# Side-chain swaps in an antibody Fv against a Saprospiraceae SPOR domain-containing protein

Target sequence: MDSNTETAVKEYNNNQLAQTMIPVYTIQFKITSDRHEMERELATFRNEYNLKPKWTQKGPYYYLKAGAYRTKLEGYADMKAISTKYPGAFYRRKVKKQLILD

Starting Fv: VH: QVQLQETGGGLVQPGGSMKISCVTSGFTFSENEMSWVRQSPGKGLEWVAEIDIKADGSTTYYAPSVKGRFTVSRDDSQNMVYLQMNNLRAEDTGIYYCAQPDIDLQVLKYWGQGTTVTVSS VL: DIVLTQTPLTLPVSPGQRATISCRASQSLNSDLRLLLNWYQQKPGQPPKLLVHALSVLASGVPARFSGSGSGTDFTLTIHPVEPEDFATYYCQQKSRGLWTFGGGTKLEIK

Here is the predicted structure of the unmutated complex.
Amino acid sequence: MDSNTETAVKEYNNNQLAQTMIPVYTIQFKITSDRHEMERELATFRNEYNLKPKWTQKGPYYYLKAGAYRTKLEGYADMKAISTKYPGAFYRRKVKKQLILD
Amino acid sequence: QVQLQETGGGLVQPGGSMKISCVTSGFTFSENEMSWVRQSPGKGLEWVAEIDIKADGSTTYYAPSVKGRFTVSRDDSQNMVYLQMNNLRAEDTGIYYCAQPDIDLQVLKYWGQGTTVTVSS
Amino acid sequence: DIVLTQTPLTLPVSPGQRATISCRASQSLNSDLRLLLNWYQQKPGQPPKLLVHALSVLASGVPARFSGSGSGTDFTLTIHPVEPEDFATYYCQQKSRGLWTFGGGTKLEIK
Repeated sequence: MDSNTETAVKEYNNNQLAQTMIPVYTIQFKITSDRHEMERELATFRNEYNLKPKWTQKGPYYYLKAGAYRTKLEGYADMKAISTKYPGAFYRRKVKKQLILD
Repeated sequence: QVQLQETGGGLVQPGGSMKISCVTSGFTFSENEMSWVRQSPGKGLEWVAEIDIKADGSTTYYAPSVKGRFTVSRDDSQNMVYLQMNNLRAEDTGIYYCAQPDIDLQVLKYWGQGTTVTVSS
Repeated sequence: DIVLTQTPLTLPVSPGQRATISCRASQSLNSDLRLLLNWYQQKPGQPPKLLVHALSVLASGVPARFSGSGSGTDFTLTIHPVEPEDFATYYCQQKSRGLWTFGGGTKLEIK
């Protein structure tokens, strides 16, 4: 097996491993410490976007999130739309299985 | 330990071109976005460019001040990120840092030592 | 987008005193943008180093004499008491719509 063929096989295998270890992105679009604001924002978001939003809590803050993407390219249209209203929106990299199940 | 080392800076005439490089170690390069930030006495710190990981299509992003003139690229096999700078202007003069963002914290977490680019006739 | 204006440009203080560095945003930051405001410290001949993230959370190894706070358009980094190793340039930084922006910097100098 020549060196070019061996290199091509190695690159193929590495690409397959990278695909099976898929980083899971979600879009974090809002943070608030006010539970009523959180509930209003979730309801408004559901009405305005074709995505089911959810929240997590850390200390006094609620972190509002939506979408689950295997790549940033998969979420591009959603990120563009969300960023119009929520300029602080960004991809959060999650490895926990619950992001994938939603 | 994370290490970032920029090379390739120097003197260049206005309108000229230059390519600078950043070699990295101590982290999984292919799983990390990379950024370029420059610093000048007149403007301080200014973000220049960023490149996504290959799994995200190696998408590139540019500050308005350099868009169309600069190209960021990466070589995952060599753990290197590059910045090709064309049609250079005096205001491009500065120290150029490569940096590793932390996307979950939205910070520039690790910085190289910088390489100096001087655009002067 | 959002412009960050730091004052003063140069802040002379004596060791042991309080230093207050201001960062003003060109528009009001709501709670999510406010928690994307960061501070960096840069000593001469060195790259910047992360000091504070998420408005008020100290980076690893940063001593408790540093604190960040603010809301609306007005944000501050406070150093109390100032130690000799704190004489450096400080930058605020914000990210919105994918753009990283920095303040112009404040040089903390020995008085």

The target was a SPOR domain-containing protein from a Saprospiraceae bacterium. All structures and binding outcomes were computed, not measured. Binder residues are marked HC (heavy chain) or LC (light chain), unmarked residues are the target's, and numbering is sequential along each chain.

In the starting model, the HC faced a basic patch formed by helical K72 and strand residue R93. The LC covered strand residues I31, Y61 and F90 and the P87–G88 loop. Each variant was built on the reference, the best design up to that point.

## 1. HC E31D/HC D52V/LC L35V

HC E31 (CDR-H1) grazed R93, HC D52 (CDR-H2) formed a salt bridge with K72, and LC L35 (CDR-L1) lay against I31 and Y61. The binder bearing these swaps was predicted to fall far short of the reference. No reliable pose emerged. Losing a charge pair and shrinking a hydrophobic contact could both have contributed.

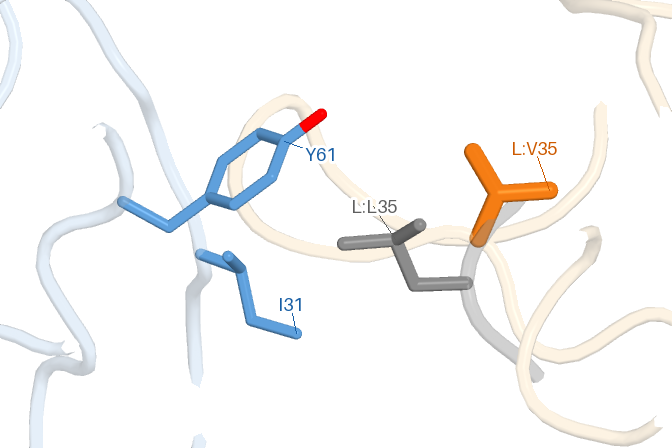
LC L35V overlaid on the earlier pose near I31 and Y61, with the old side chain gray, the new one orange and target residues blue. In every panel, a dashed line is a polar contact in that particular model; the text counts only contacts that most of the models share.

## 2. HC D56W/HC D104E

HC D56 (CDR-H2) hydrogen-bonded to Y25 and the K72 backbone, and HC D104 (CDR-H3) to the R93 backbone. Predicted binding strength was far lower than for the reference. The complex could not be modelled confidently. Tryptophan lacks aspartate's acceptor oxygens and glutamate holds them farther out, so either swap may have broken these bonds.

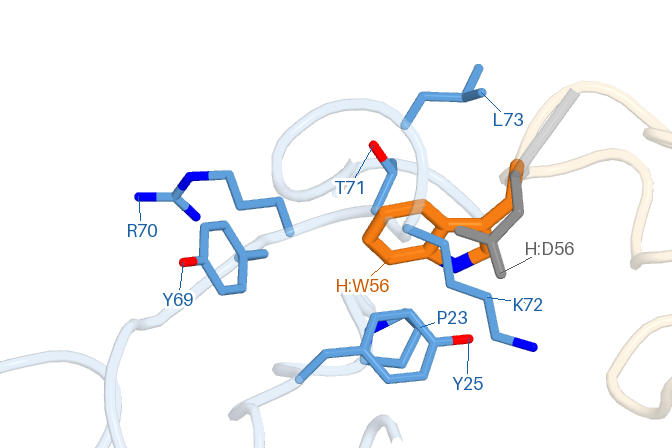
HC D56W overlaid on the earlier pose near Y25, T71 and K72.

## 3. HC D104Q

This swap altered only HC D104, which rested on R93 and bonded to its backbone. The variant was expected to bind much less tightly than the reference. Its placement was uncertain. Glutamine, like glutamate, is one methylene longer, suggesting that the backbone bond required a short side chain.

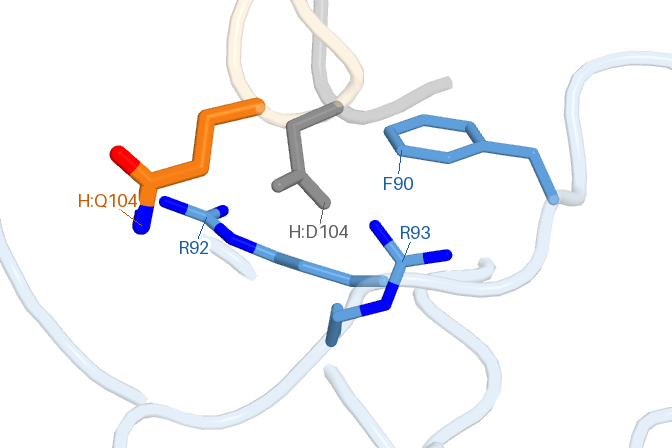
HC D104Q with F90, R92 and R93.

## 4. HC I103D/LC S31R/LC R97L

HC I103 (CDR-H3) leaned on R93. LC S31 (CDR-L1) hydrogen-bonded to the I31 backbone, and LC R97 (CDR-L3) to the S83 and T84 backbone. Compared with the reference, the variant showed a large loss of predicted affinity. No dependable pose was found. Leucine cannot reproduce arginine's side-chain hydrogen bonds, one of several possible causes.

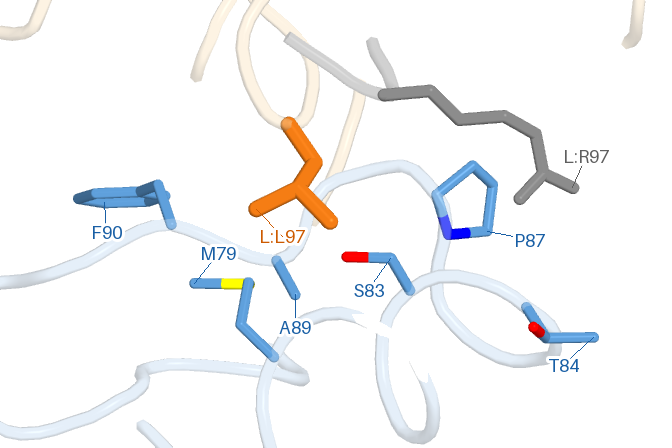
LC R97L overlaid on the earlier pose near S83, T84 and P87.

## 5. HC A55S/HC Q106R/LC S96H

HC A55 (CDR-H2) brushed T71, HC Q106 (CDR-H3) lay on F90, and LC S96 (CDR-L3) on P87. Against the reference, this set likely lost heavily on binding. The model gave no trustworthy arrangement. An added arginine may have suited this basic surface poorly, although it was not tested alone.

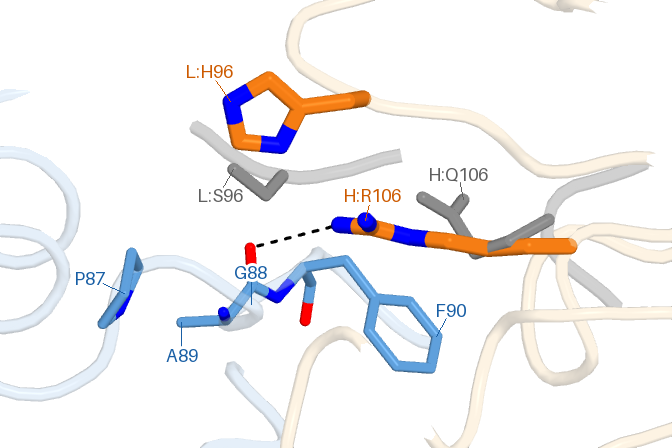
HC Q106R/LC S96H with P87, G88 and F90.

## 6. LC R34A

LC R34 (CDR-L1) made only glancing contact with Y61. The swap was computed to stabilize binding relative to the reference. The alanine had no persistent target contact, but LC D32 gained a salt bridge with K30, while LC L36 lost touch with G88. Removing a nearby positive charge may have freed LC D32 to pair with the lysine. This variant became the reference.

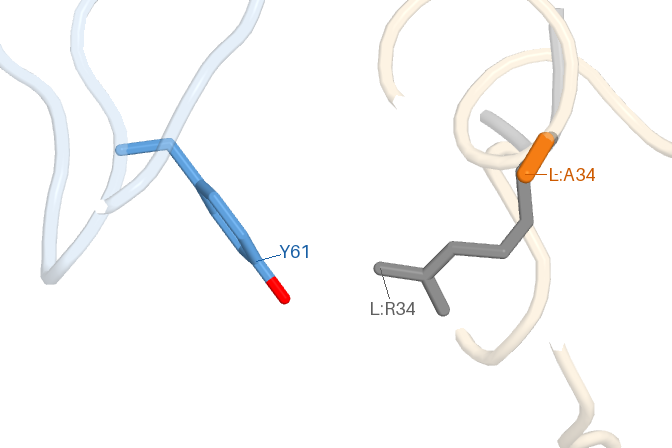
LC R34A with Y61.

## 7. HC D104E/HC Q106L/LC L36W

HC D104 bonded to the R93 backbone, while HC Q106 and LC L36 (CDR-L1) both touched F90. The binder bearing these swaps greatly underperformed the reference in the prediction. Its pose was unresolved. Extra length at HC 104 or crowding around F90 could have been responsible.

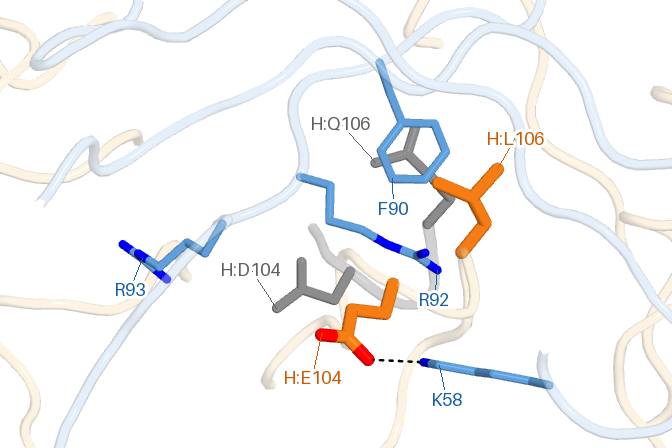
HC D104E/HC Q106L with F90, R92 and R93.

## 8. HC T59I/HC D104Q/LC S96G

HC T59 (CDR-H2) skimmed L73, HC D104 engaged R93, and LC S96 contacted P87. Modelled binding strength was far below that of the reference. No credible complex resulted. HC D104Q had been damaging alone, and its companions evidently did not rescue it.

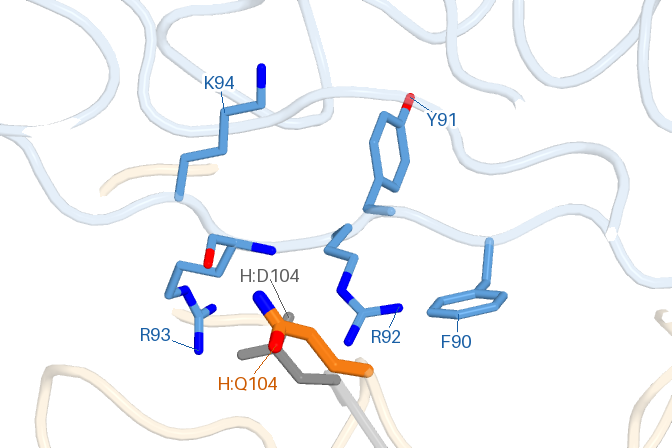
HC D104Q overlaid on the earlier pose near F90, R92 and R93.

## 9. HC E33L

HC E33 (CDR-H1) formed salt bridges with both K72 and R93. The variant was expected to bind less tightly than the reference. Leucine kept only a marginal contact with K72. Losing both charge pairs probably explained the decline.

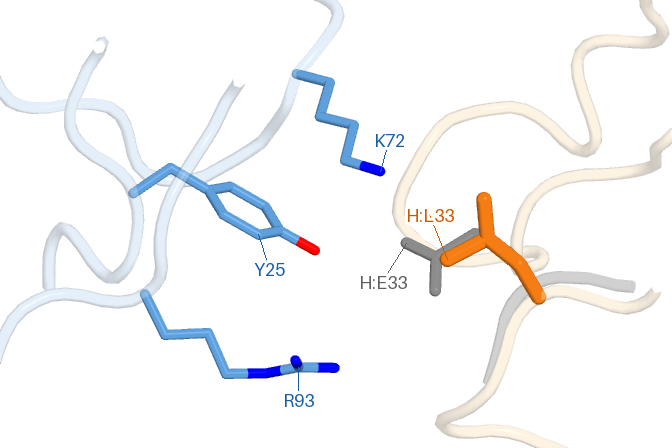
HC E33L with Y25, K72 and R93.

## 10. LC L36Y

LC L36 sat against the ring of F90. Compared with the reference, the tyrosine variant showed a steep drop in computed affinity. It could not be placed with confidence. Together with the earlier tryptophan variant, this suggested too little room for a large, rigid ring.

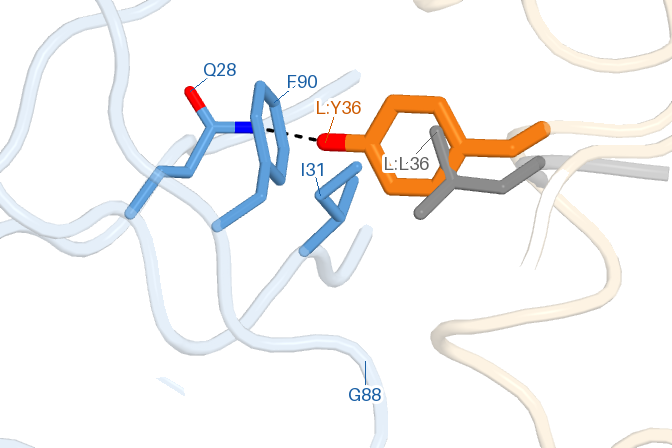
LC L36Y with I31, G88 and F90.

## 11. HC D104P/LC N30G

HC D104 held the R93 backbone, and LC N30 (CDR-L1) lightly touched K30. Against the reference, the pair likely lost by a wide margin on binding. No convincing pose was obtained. Proline offers no side-chain hydrogen bond and constrains the loop, though the glycine may also have contributed.

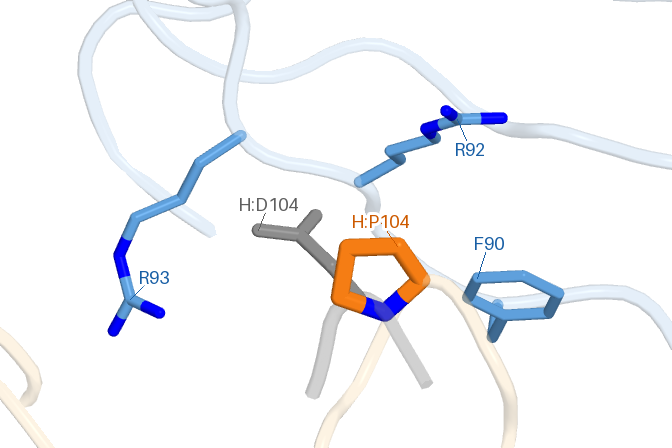
HC D104P with F90, R92 and R93.

## 12. HC D56G/HC I103E/HC D104Q

HC D56 bonded to Y25 and the K72 backbone, while HC I103 and HC D104 lay against R93. The combination was predicted to be strongly destabilizing for binding relative to the reference. The binding mode remained undefined. HC D104Q alone could have accounted for this, leaving the other swaps' effects unclear.

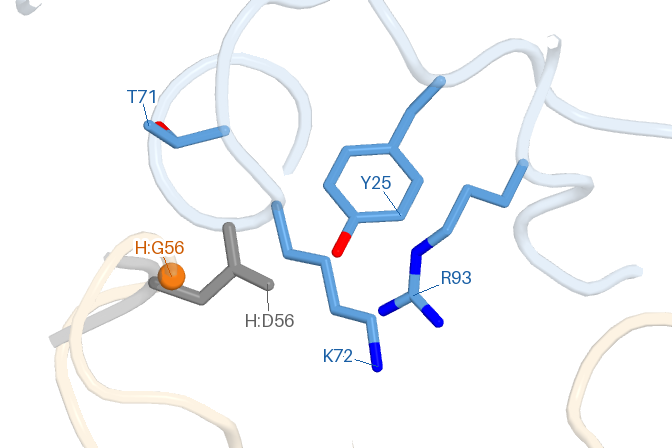
HC D56G overlaid on the earlier pose near Y25, K72 and R93.

## 13. LC L35F

LC L35 covered I31 and Y61. The binder bearing phenylalanine there was predicted to perform like the reference. The ring kept both partners, and LC L36 regained G88, but LC D32 lost contact with I31 and LC S96 with P87. The patch apparently accepted a larger hydrophobe without net benefit, and the reference was unchanged.

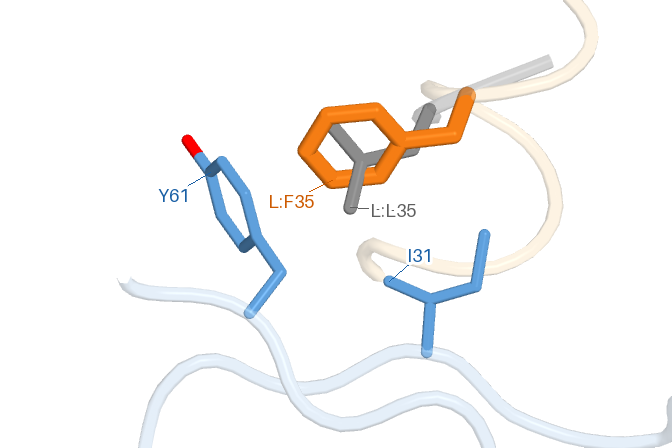
LC L35F with I31 and Y61.

## 14. HC A55S/LC S31L/LC L35F

HC A55 grazed T71, LC S31 bonded to the I31 backbone, and LC L35 touched I31 and Y61. Predicted binding strength was higher than for the reference. LC L31 traded the hydrogen bond for packing against I31, T32 and Y61, while the other swapped positions kept their partners. LC L36 regained G88, whereas HC D52 packing on K72 and LC S96 packing on P87 lapsed. Broader hydrophobic coverage by the leucine was a plausible cause, but it was not isolated. All three swaps were carried forward.

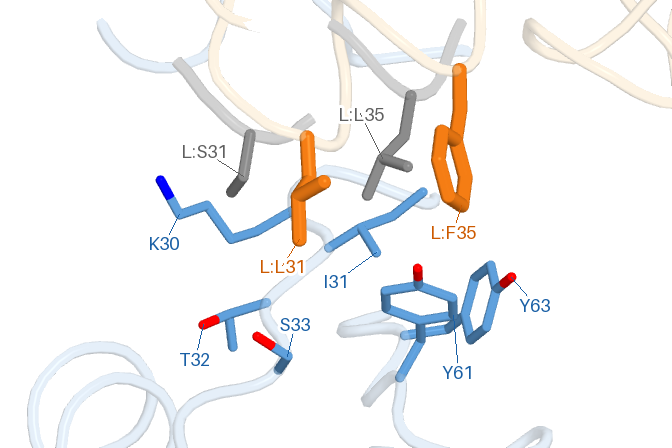
LC S31L/LC L35F with I31, T32 and Y61.

## 15. HC D104N/LC S96Q

HC D104 bonded to the R93 backbone, and LC S96 now only brushed P87. The variant was expected to bind more tightly than the reference. HC N104 kept the R93 bond, packed against R92 and hydrogen-bonded to it through its own backbone. LC Q96 settled on P87, HC D52 packed against K72 again, and LC L33 lost G88. Asparagine preserves aspartate's length, which may explain why it fitted where glutamine had not. The gain belonged to the pair, which entered the reference.

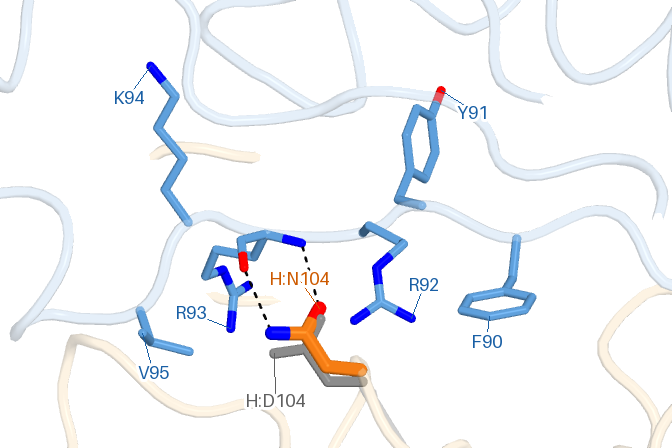
HC D104N with F90, R92 and R93.

## 16. HC I103V/HC N104D

HC I103 rested on R93, and HC N104 engaged both R92 and R93. Compared with the reference, the variant showed a loss of predicted affinity. Both new residues still contacted R93, but the R92 contacts disappeared. This was consistent with a preference for asparagine, although the smaller valine may have shared responsibility.

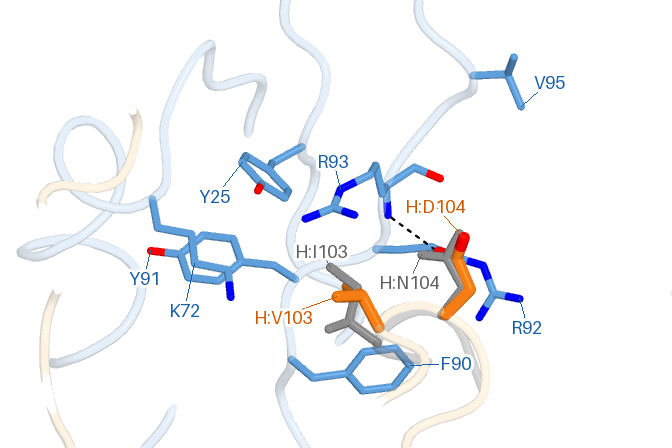
HC I103V/HC N104D with R92 and R93.

## 17. HC D56L

HC D56 hydrogen-bonded to Y25 and the K72 backbone, touched T71, and now also formed a salt bridge with R93. Against the reference, the swap likely lost substantially on binding. Leucine retained only the T71 contact. Given the similar shapes of the two residues, the missing carboxylate was the probable cause.

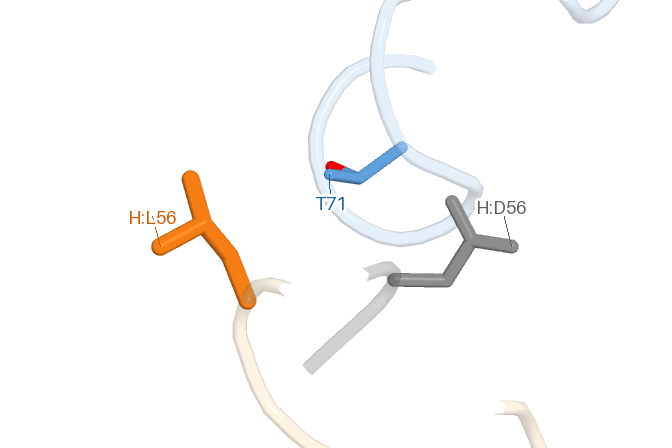
HC D56L and T71, with the previous binder overlaid on the new pose.

## Final design

Variant 15 was the best overall and was predicted to bind far better than the starting Fv, with a confidently modelled interface. It carried HC A55S/HC D104N and LC S31L/LC R34A/LC L35F/LC S96Q.

Final Fv: VH: QVQLQETGGGLVQPGGSMKISCVTSGFTFSENEMSWVRQSPGKGLEWVAEIDIKSDGSTTYYAPSVKGRFTVSRDDSQNMVYLQMNNLRAEDTGIYYCAQPDINLQVLKYWGQGTTVTVSS VL: DIVLTQTPLTLPVSPGQRATISCRASQSLNLDLAFLLNWYQQKPGQPPKLLVHALSVLASGVPARFSGSGSGTDFTLTIHPVEPEDFATYYCQQKQRGLWTFGGGTKLEIK

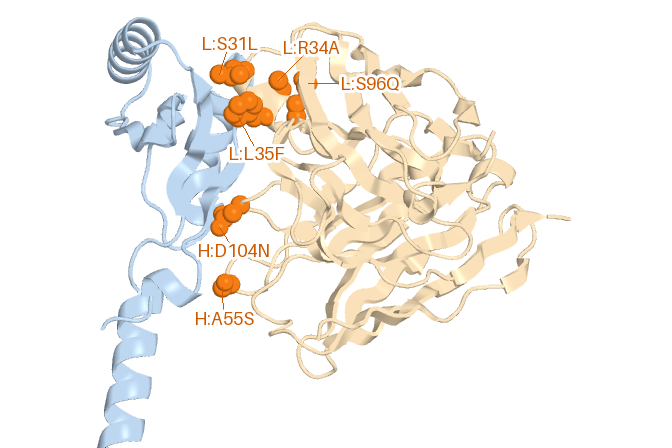
The final complex, with the target pale blue, the binder pale orange and side chains differing from the start as orange spheres.

## What the predictions favor

The predictions favored acidic residues facing K72 and R93, particularly HC E33 and HC D56, with HC D52 adding a further salt bridge. Along the R92–R93 strand, they favored a short polar side chain at HC 104, with asparagine in the best design.

On the LC side, the preferred design covered I31 and Y61 with hydrophobes at positions 31 and 35 and kept leucine at 36 against F90. It also placed alanine at LC 34, beside the pairing of LC D32 with K30. LC Q96 and LC R97 contacted P87, and the arginine bonded to the S83–T84 backbone, though neither position was tested alone.

The changes to avoid, according to the predictions, were hydrophobic replacement of HC E33 or HC D56, a longer side chain at HC 104, and a bulky aromatic at LC 36.